Q: The target is a phosphocholine cytidylyltransferase family protein from Aestuariivirga: MAAGRGVRMGPRGQSIPKGFIEVGGRTLVSRSLSLLAAAGIRDVTIVTGHLAENYAGLAPVPGLAVATLHNPLFAEKGSFESLRVGLGAMGGPFLLLESDIIYEPRALATVLESGHDSVILTSGPTGAGDEVYVWADDHHGVARFRGMSKQRTTHPDAPFGELVGISKISAALAHSLSIHADEAKPDSDYESAVVRAAGDTRIACLRVDDLLWGEIDDEAMLARVEAHLWPRLVALG

The starting nanobody is: QLQLVESGGGLVQAGGSMRLSCAASRNIAYIAVGWHRQAPGKQRELVAKIWLRLTFYADSVKGRFTISRDNTKNTVYLQMNSLKVEDTAVYYCAALPNVEDREYWGQGTQVTVSS

Backbone model:
């Protein structure tokens, strides 16, 4: 979803949506759209907020239909409101992607190749400083989602992994998220909705320790991605 | 730059088999590579695509054509079985690298299926 406000980016974040940040001469959103098309996804909905008009100028991607939905409350509400707007347009099943990430093709392939109806992708430790930790319980060799939090201490045991921001959402999970969206506080992040929905619907967690990915929230993160991650992504092809 | 070179085309009788090869000038393990075809007077159409372990086929060729990849040779293959006269076309290999915004095409190879 691209509805997040770029308030943590300096002048660049104040003038463009996070999805329009460029790495290697392409925007994050354009790169994600190309990867989704390569993976065989045919329909994408982008939930817009800050500077929504920039999305009207997106270049077409062959084989991919792109629509936008505006979240008028993006400045007053958390990422959960962007999820609610998107859920109103989609019944499920669907893939849920953050707009401010850059990642290698295996991130999408791992989620899409999974036989589980609902999947949350995680990585190993990143050291990024604003991680969302994911906890899971073993159920006969399947890591079942228990919770997630920006606070490492929310659970006493070690996290299963760190949230990448790519998930597969079944129709059942989408329905549960819609129900819990009506009960959630308006300023909640979508993570809290997923934790509540996990009480109703089984969610598998996948972990890829060596996944090449990163989130770009500010100029320092952009510089690190350009210096360290991008050359490794280029080497993949 | 990415160069793609098709080979393996030619004349085959209906019901026969043929394998096309698309040799790439660099690593394509993480790149979507597709076979397209253009029959005389028709628009170019996607026939098959491979991306990582995922494959996609046009309805007209499902069950008859198989796309595969050999990463050690940077080569993508199209195995065409139970060929029909309607499969007659120029077949093109195309790839879209993940770090670029342009698609690369081969020069094409003619496949002719005689009745």
């Amino acid at each position: 979803m691209a509805a997040g406000r770029g308030v943590r980016m300096g002048p660049r974040g104040q003038s463009i949506p996070k999805g329009f940040i460029e790495v290697g001469g392409r925007t994050l959103v354009s790169r994600s759209l190309s990867l989704l098309a390569a993976a065989g996804i045919r329909d994408v909905t982008i939930v817009t907020g800050h500077l929504a008009e920039n999305y009207a100028g997106l270049a077409p991607v062959p084989g991919l239909a792109v629509a936008t939905l505006h979240n008028p409350l993006f400045a007053e509400k958390g990422s959960f409101e962007s999820l609610r707007v998107g859920l109103g347009a989609m019944g499920g099943p669907f893939l849920l992607l953050e707009s401010d990430i850059i990642y290698e093709p295996r991130a999408l392939a791992t989620v899409l190749e999974s036989g589980h109806d609902s999947v949350i992708l995680t990585s190993g430790p990143t050291g990024a400083g604003d991680e969302v930790y994911v906890w899971a319980d073993d159920h006969h060799g399947v890591a079942r989602f228990r919770g997630m939090s920006k606070q490492r201490t929310t659970h006493p045991d070690a996290p299963f992994g760190e949230l990448v921001g790519i998930s597969k959402i079944s129709a059942a999970l989408a329905h549960s998220l819609s129900i819990h969206a009506d009960e959630a506080k308006p300023d909640s992040d979508y993570e809290s909705a997923v934790v509540r929905a996990a009480g109703d619907t089984r969610i598998a967690c996948l972990r890829v320790d060596d996944l090449l990915w990163g989130e770009i929230d500010d100029e320092a993160m952009l510089a690190r991605v350009e210096a360290h991650l991008w050359p490794r992504l280029v080497a993949l092809g | 730059q990415l160069q793609l070179v098709e080979s393996g085309g030619g004349l085959v009788q209906a019901g026969g088999s043929m394998r096309l090869s698309c040799a790439a000038s660099r690593n394509i393990a993480y790149i979507a590579v597709g076979w397209h075809r253009q029959a005389p007077g028709k628009q170019r159409e996607l026939v098959a695509k491979i991306w990582l372990r995922l494959t996609f086929y046009a309805d007209s060729v499902k069950g008859r054509f198989t796309i595969s990849r050999d990463n050690t040779k940077n080569t993508v293959y199209l195995q065409m079985n139970s060929l029909k006269v309607e499969d007659t076309a120029v077949y093109y290999c195309a790839a879209l690298p993940n770090v670029e915004d342009r698609e690369y095409w081969g020069q094409g190879t003619q496949v002719t299926v005689s009745s």

Where do they meet?

A: The site is mostly helical, taking in the target's Leu35 to Gly40, Pro105 to Glu113, and Trp230 to the terminal Gly237, along with Arg26 and Arg31. All three binder CDR loops reach it. Numbering runs sequentially along each chain, without an antibody scheme. Every structure and binding outcome here is predicted, and none is measured.

Q: What do I31Q in CDR1 and W51F in CDR2 do?

A: This candidate scores far above the start and becomes the current lead. Gln31 rests on target Gly237, as isoleucine does. The smaller Phe51 keeps tryptophan's contacts with target Ala38, Ala39 and Pro105 but gives up Leu108 and Ala109, while binder Asn98 gains a hydrogen bond to target Arg31. The compact ring may fit better, though neither mutation can be credited alone.

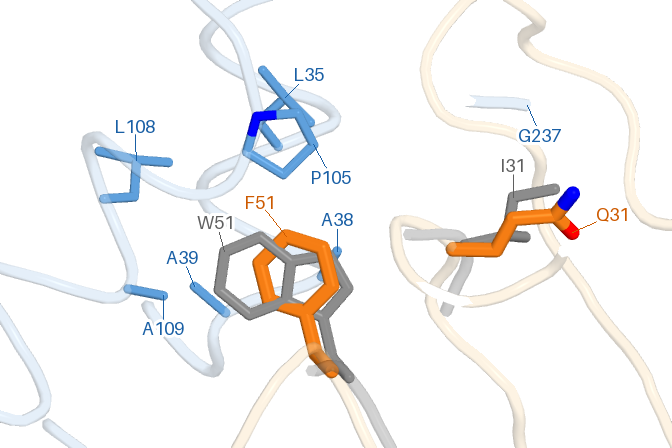
W51F and I31Q near target Ala38, Pro105 and Gly237, with old side chains gray, new ones orange and target residues blue. Throughout, dashed lines are the polar contacts of just the one model drawn; the text goes by what most predictions agree on, which may be fewer bonds.

Q: How about L52V in CDR2?

A: It is expected to be a stronger binder and is carried forward. Valine stays against target Pro105 and Ala109 without leucine's contact to Arg106, and neighboring Phe51 now reaches target Leu35. A shorter hydrophobic side chain may help the loop settle.

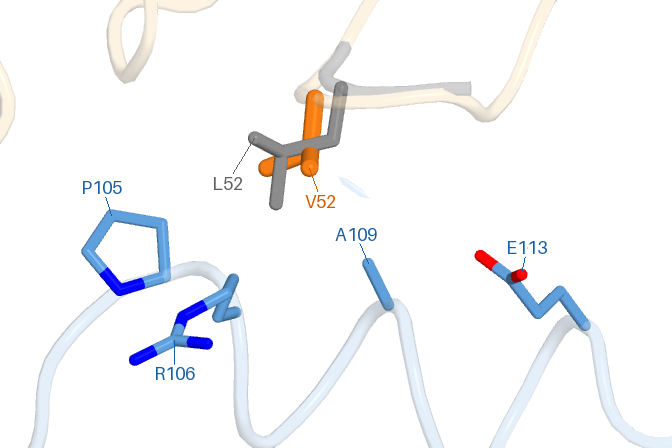
L52V beside target Pro105, Arg106 and Ala109.

Q: And R53T in CDR2 with P97V in CDR3?

A: The pair scores about level with the current lead, which stays. Threonine replaces arginine's salt bridge to target Glu113 with a hydrogen bond, suggesting that the charge is dispensable. Binder position 97 only grazes target Gly237 with either residue.

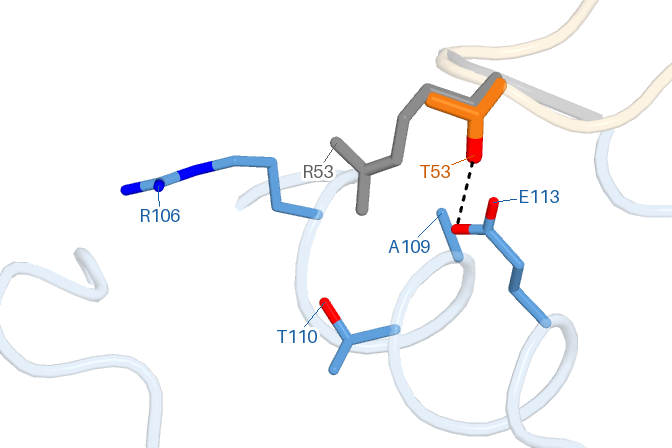
R53T with target Arg106, Thr110 and Glu113.

Q: What happens with N27I in CDR1 plus F51V?

A: A much weaker binder is expected. In the current lead, Asn27 brushes the target's tail, and Phe51 covers target Leu35, Ala38, Ala39 and Pro105. Valine may be too small for that nonpolar patch, but the candidate cannot be placed reliably, and either mutation could contribute.

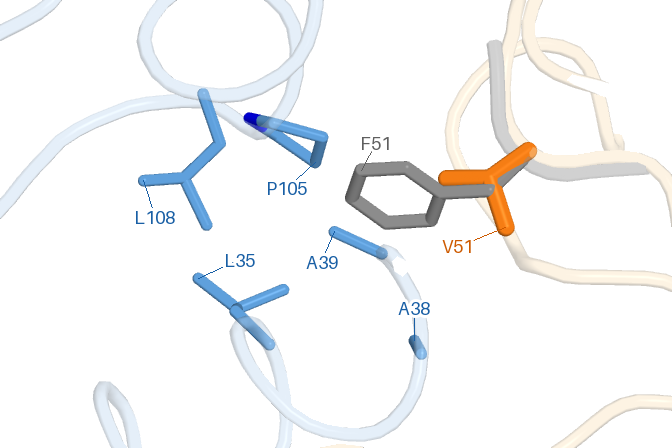
F51V laid onto the current lead's pose, near target Leu35, Ala38 and Pro105.

Q: What about F56V alone, in CDR2?

A: That scores far below the current lead. Phe56 lies against target Ala39 and Gly40, small residues that can accommodate a flat ring. A short, branched side chain probably suits that surface poorly, although the prediction gives no dependable arrangement to inspect.

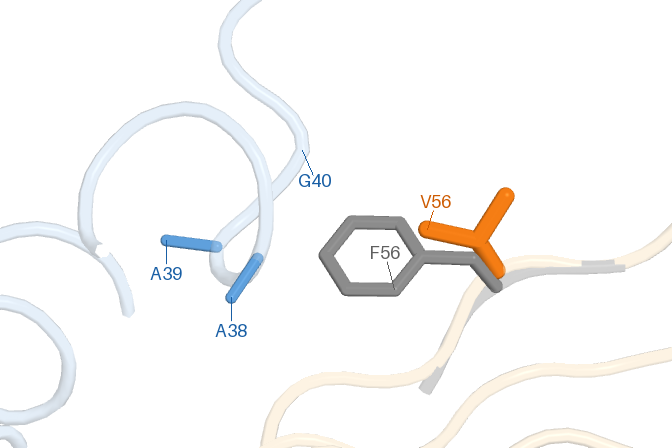
F56V next to target Ala38, Ala39 and Gly40.

Q: How do V52I and L54Y, both in CDR2, fare?

A: Together they score far below the current lead. Val52 normally meets target Pro105 and Ala109, and Leu54 meets target Ala109, Leu112 and Glu113. Both mutations add bulk against one helix, so crowding is plausible, but the binder's placement is too uncertain to confirm it.

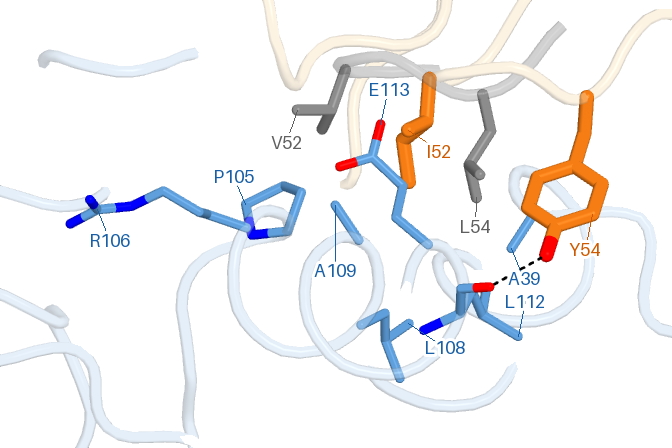
V52I and L54Y along target Pro105, Ala109, Leu112 and Glu113.

Q: Suppose R53T comes with N98F in CDR3?

A: Predicted binding is about the same, so neither is kept. Thr53 again hydrogen-bonds to target Glu113. Phe98 retains a backbone hydrogen bond to target Arg31 but loses asparagine's other bonds to Arg31, Leu233 and Gly237. It lies against target Arg31, Leu35, Pro105 and Leu233, and that packing may offset the loss.

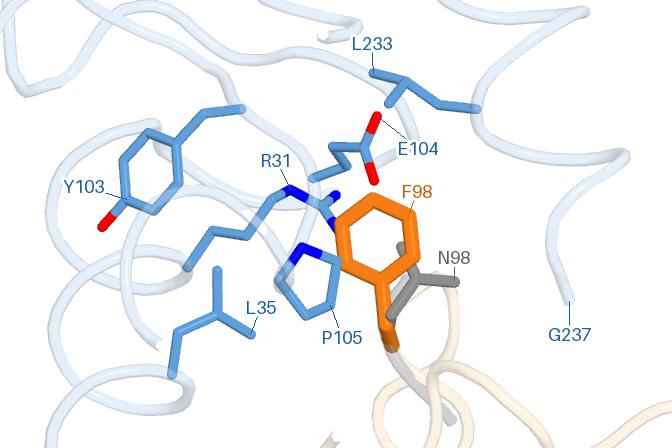
N98F among target Arg31, Leu35, Pro105 and Leu233.

Q: And R53S with V99F in CDR3?

A: This candidate is expected to be a weaker binder. Serine trades the salt bridge to target Glu113 for a hydrogen bond. Phe99 keeps valine's contacts with target Trp230 and Leu233 but loses Val234, and adjacent Asn98 loses its bonds to target Arg31 and Leu233. The larger ring may be displacing CDR3.

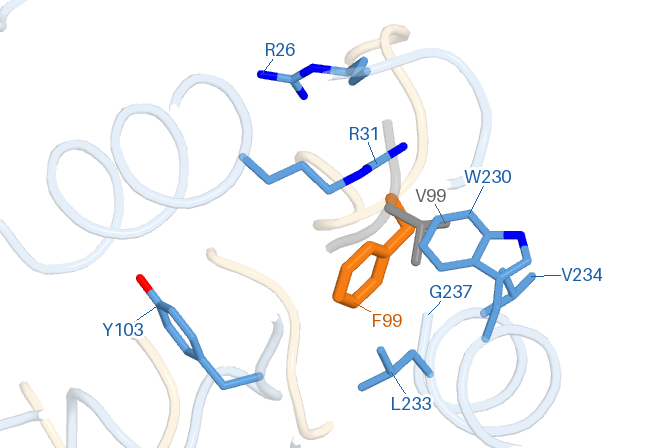
V99F facing target Trp230, Leu233 and Val234.

Q: What comes of Y30N in CDR1 with F51N?

A: The result scores far below the current lead. Asn30 keeps tyrosine's contact with target Leu236 and exchanges Arg106 for Pro105. Asn51 hydrogen-bonds to the backbone of target Ala38 but abandons Leu35, Ala39 and Pro105. That polar bond probably cannot replace the ring's hydrophobic coverage, though the two mutations' effects are not separated.

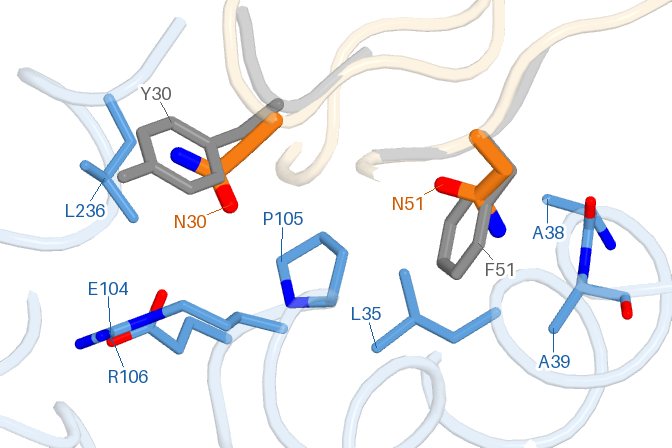
Y30N and F51N around target Ala38, Pro105 and Leu236.

Q: What if R53S is paired with F56Q?

A: It scores roughly even, leaving the current lead in place. Ser53 hydrogen-bonds to target Glu113, while Gln56 only skims target Ala38 to Gly40, where phenylalanine otherwise rests. A ring at binder position 56 thus appears optional. The contacts do not explain why glutamine is tolerated here when valine is so costly.

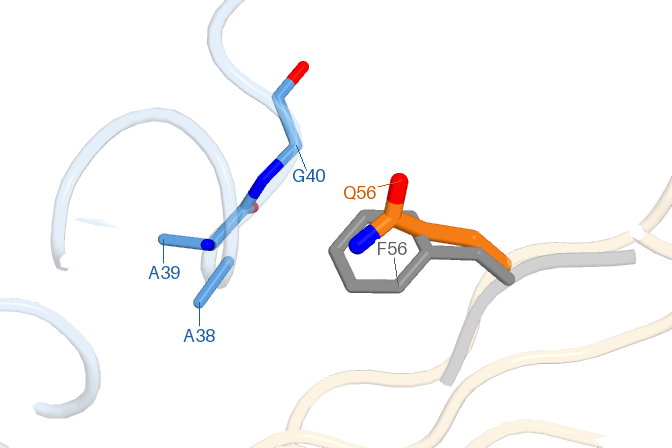
F56Q beside target Ala38, Ala39 and Gly40.

Q: How about R26N in the binder's CDR1 and K49L in CDR2?

A: They score below the current lead. Binder position 26 loses only a glancing contact with target Gly237. Lys49, however, donates hydrogen bonds to the backbone of target Ala37 and Ala38, which leucine's side chain cannot do. That seems the likelier cost.

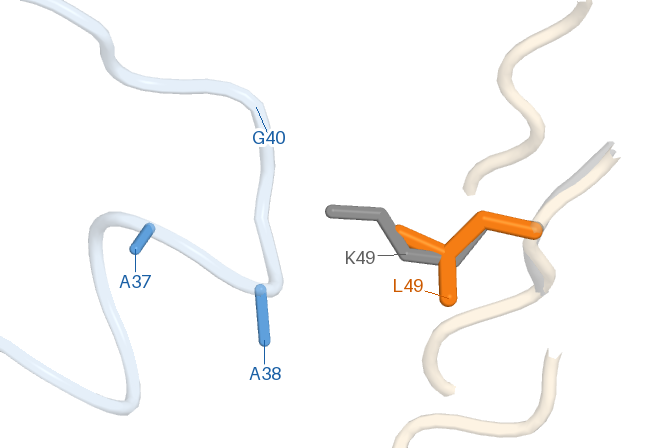
K49L near target Ala37, Ala38 and Gly40.

Q: And K49R together with V99L?

A: This is expected to be a far weaker binder. Arg49 preserves the bonds to target Ala37 and Ala38. Leu99 holds target Trp230 and Val234 but loses Leu233, and binder Asn98 loses hydrogen bonds to the target backbone at Leu233 and Gly237. Extra bulk at position 99 may again disturb its neighbor, although the larger arginine could also matter.

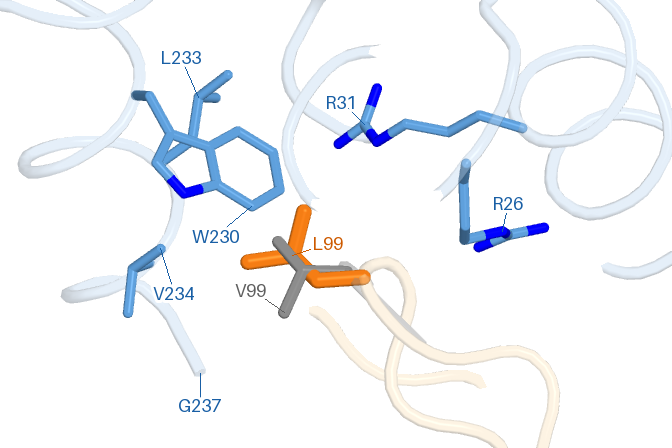
V99L with target Trp230, Leu233 and Val234.

Q: What do Y30V and Q31A in CDR1 give?

A: The candidate scores above the current lead and replaces it. Val30 leaves tyrosine's contact with target Arg106, keeps Leu236 and adds Pro105 and Gly237. Ala31 touches target Gly237 more lightly than glutamine does. Binder Asn27 gains a hydrogen bond to the backbone of target Ala235, and Asn98 gains one to target Arg26. Together, the smaller residues may let CDR1 fit more closely against the target's tail.

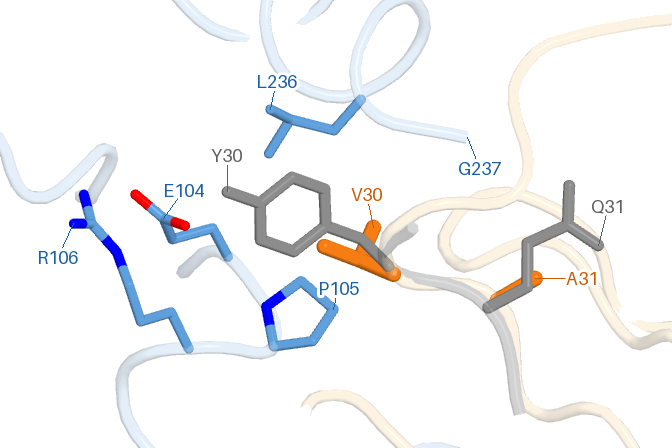
Y30V and Q31A by target Pro105, Leu236 and Gly237.

Q: What does N27L do in that same loop?

A: It is expected to make a weaker binder and is not kept. Asn27 hydrogen-bonds to the backbone of target Ala235 and Leu236, whereas leucine finds no lasting contact. Binder Val30 also slips off target Pro105 and Leu236, suggesting that the amide helps anchor the loop.

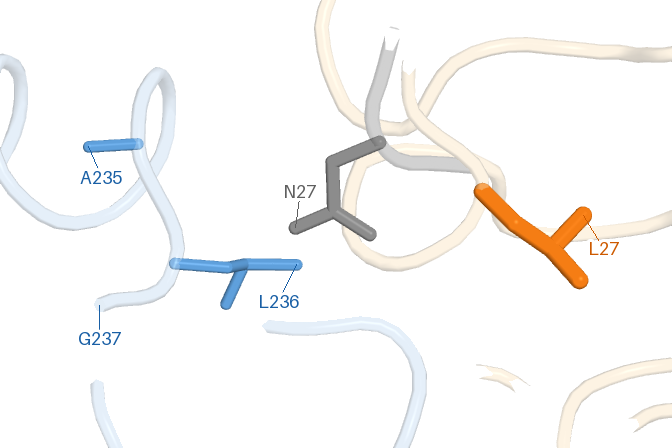
N27L alongside target Ala235, Leu236 and Gly237.

Q: Which candidate comes out best overall?

A: The one carrying Y30V, I31A, W51F and L52V relative to the start. It is expected to be a far stronger binder than the starting design, and its interface is predicted with confidence. Its sequence is: QLQLVESGGGLVQAGGSMRLSCAASRNIAVAAVGWHRQAPGKQRELVAKIFVRLTFYADSVKGRFTISRDNTKNTVYLQMNSLKVEDTAVYYCAALPNVEDREYWGQGTQVTVSS

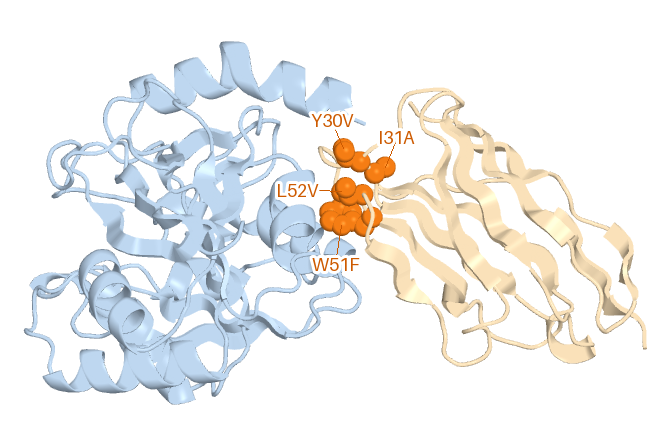
The whole complex, with the target pale blue, the binder pale orange and side chains that differ from the start as orange spheres.

Q: So what does this target want from a binder?

A: The predictions favor closely sized hydrophobic side chains: Phe51 over target Leu35, Ala38, Ala39 and Pro105; Val52 and Leu54 along the helix bearing target Ala109; and Val99 against target Trp230, Leu233 and Val234. They also favor small residues at binder positions 30 and 31, taken together, and hydrogen-bond donors facing exposed target backbone, as with Asn27 and probably Lys49.

Other binder positions seem more forgiving, though only paired mutations show it. Position 53 accepts a small hydroxyl side chain in place of arginine, 98 accepts phenylalanine in place of asparagine, and 56 accepts glutamine in place of phenylalanine.

The predictions argue against valine at 56 and leucine at 27. Less directly, they disfavor a small or polar residue at 51, replacing Lys49 with leucine, and adding bulk at 52, 54 or 99.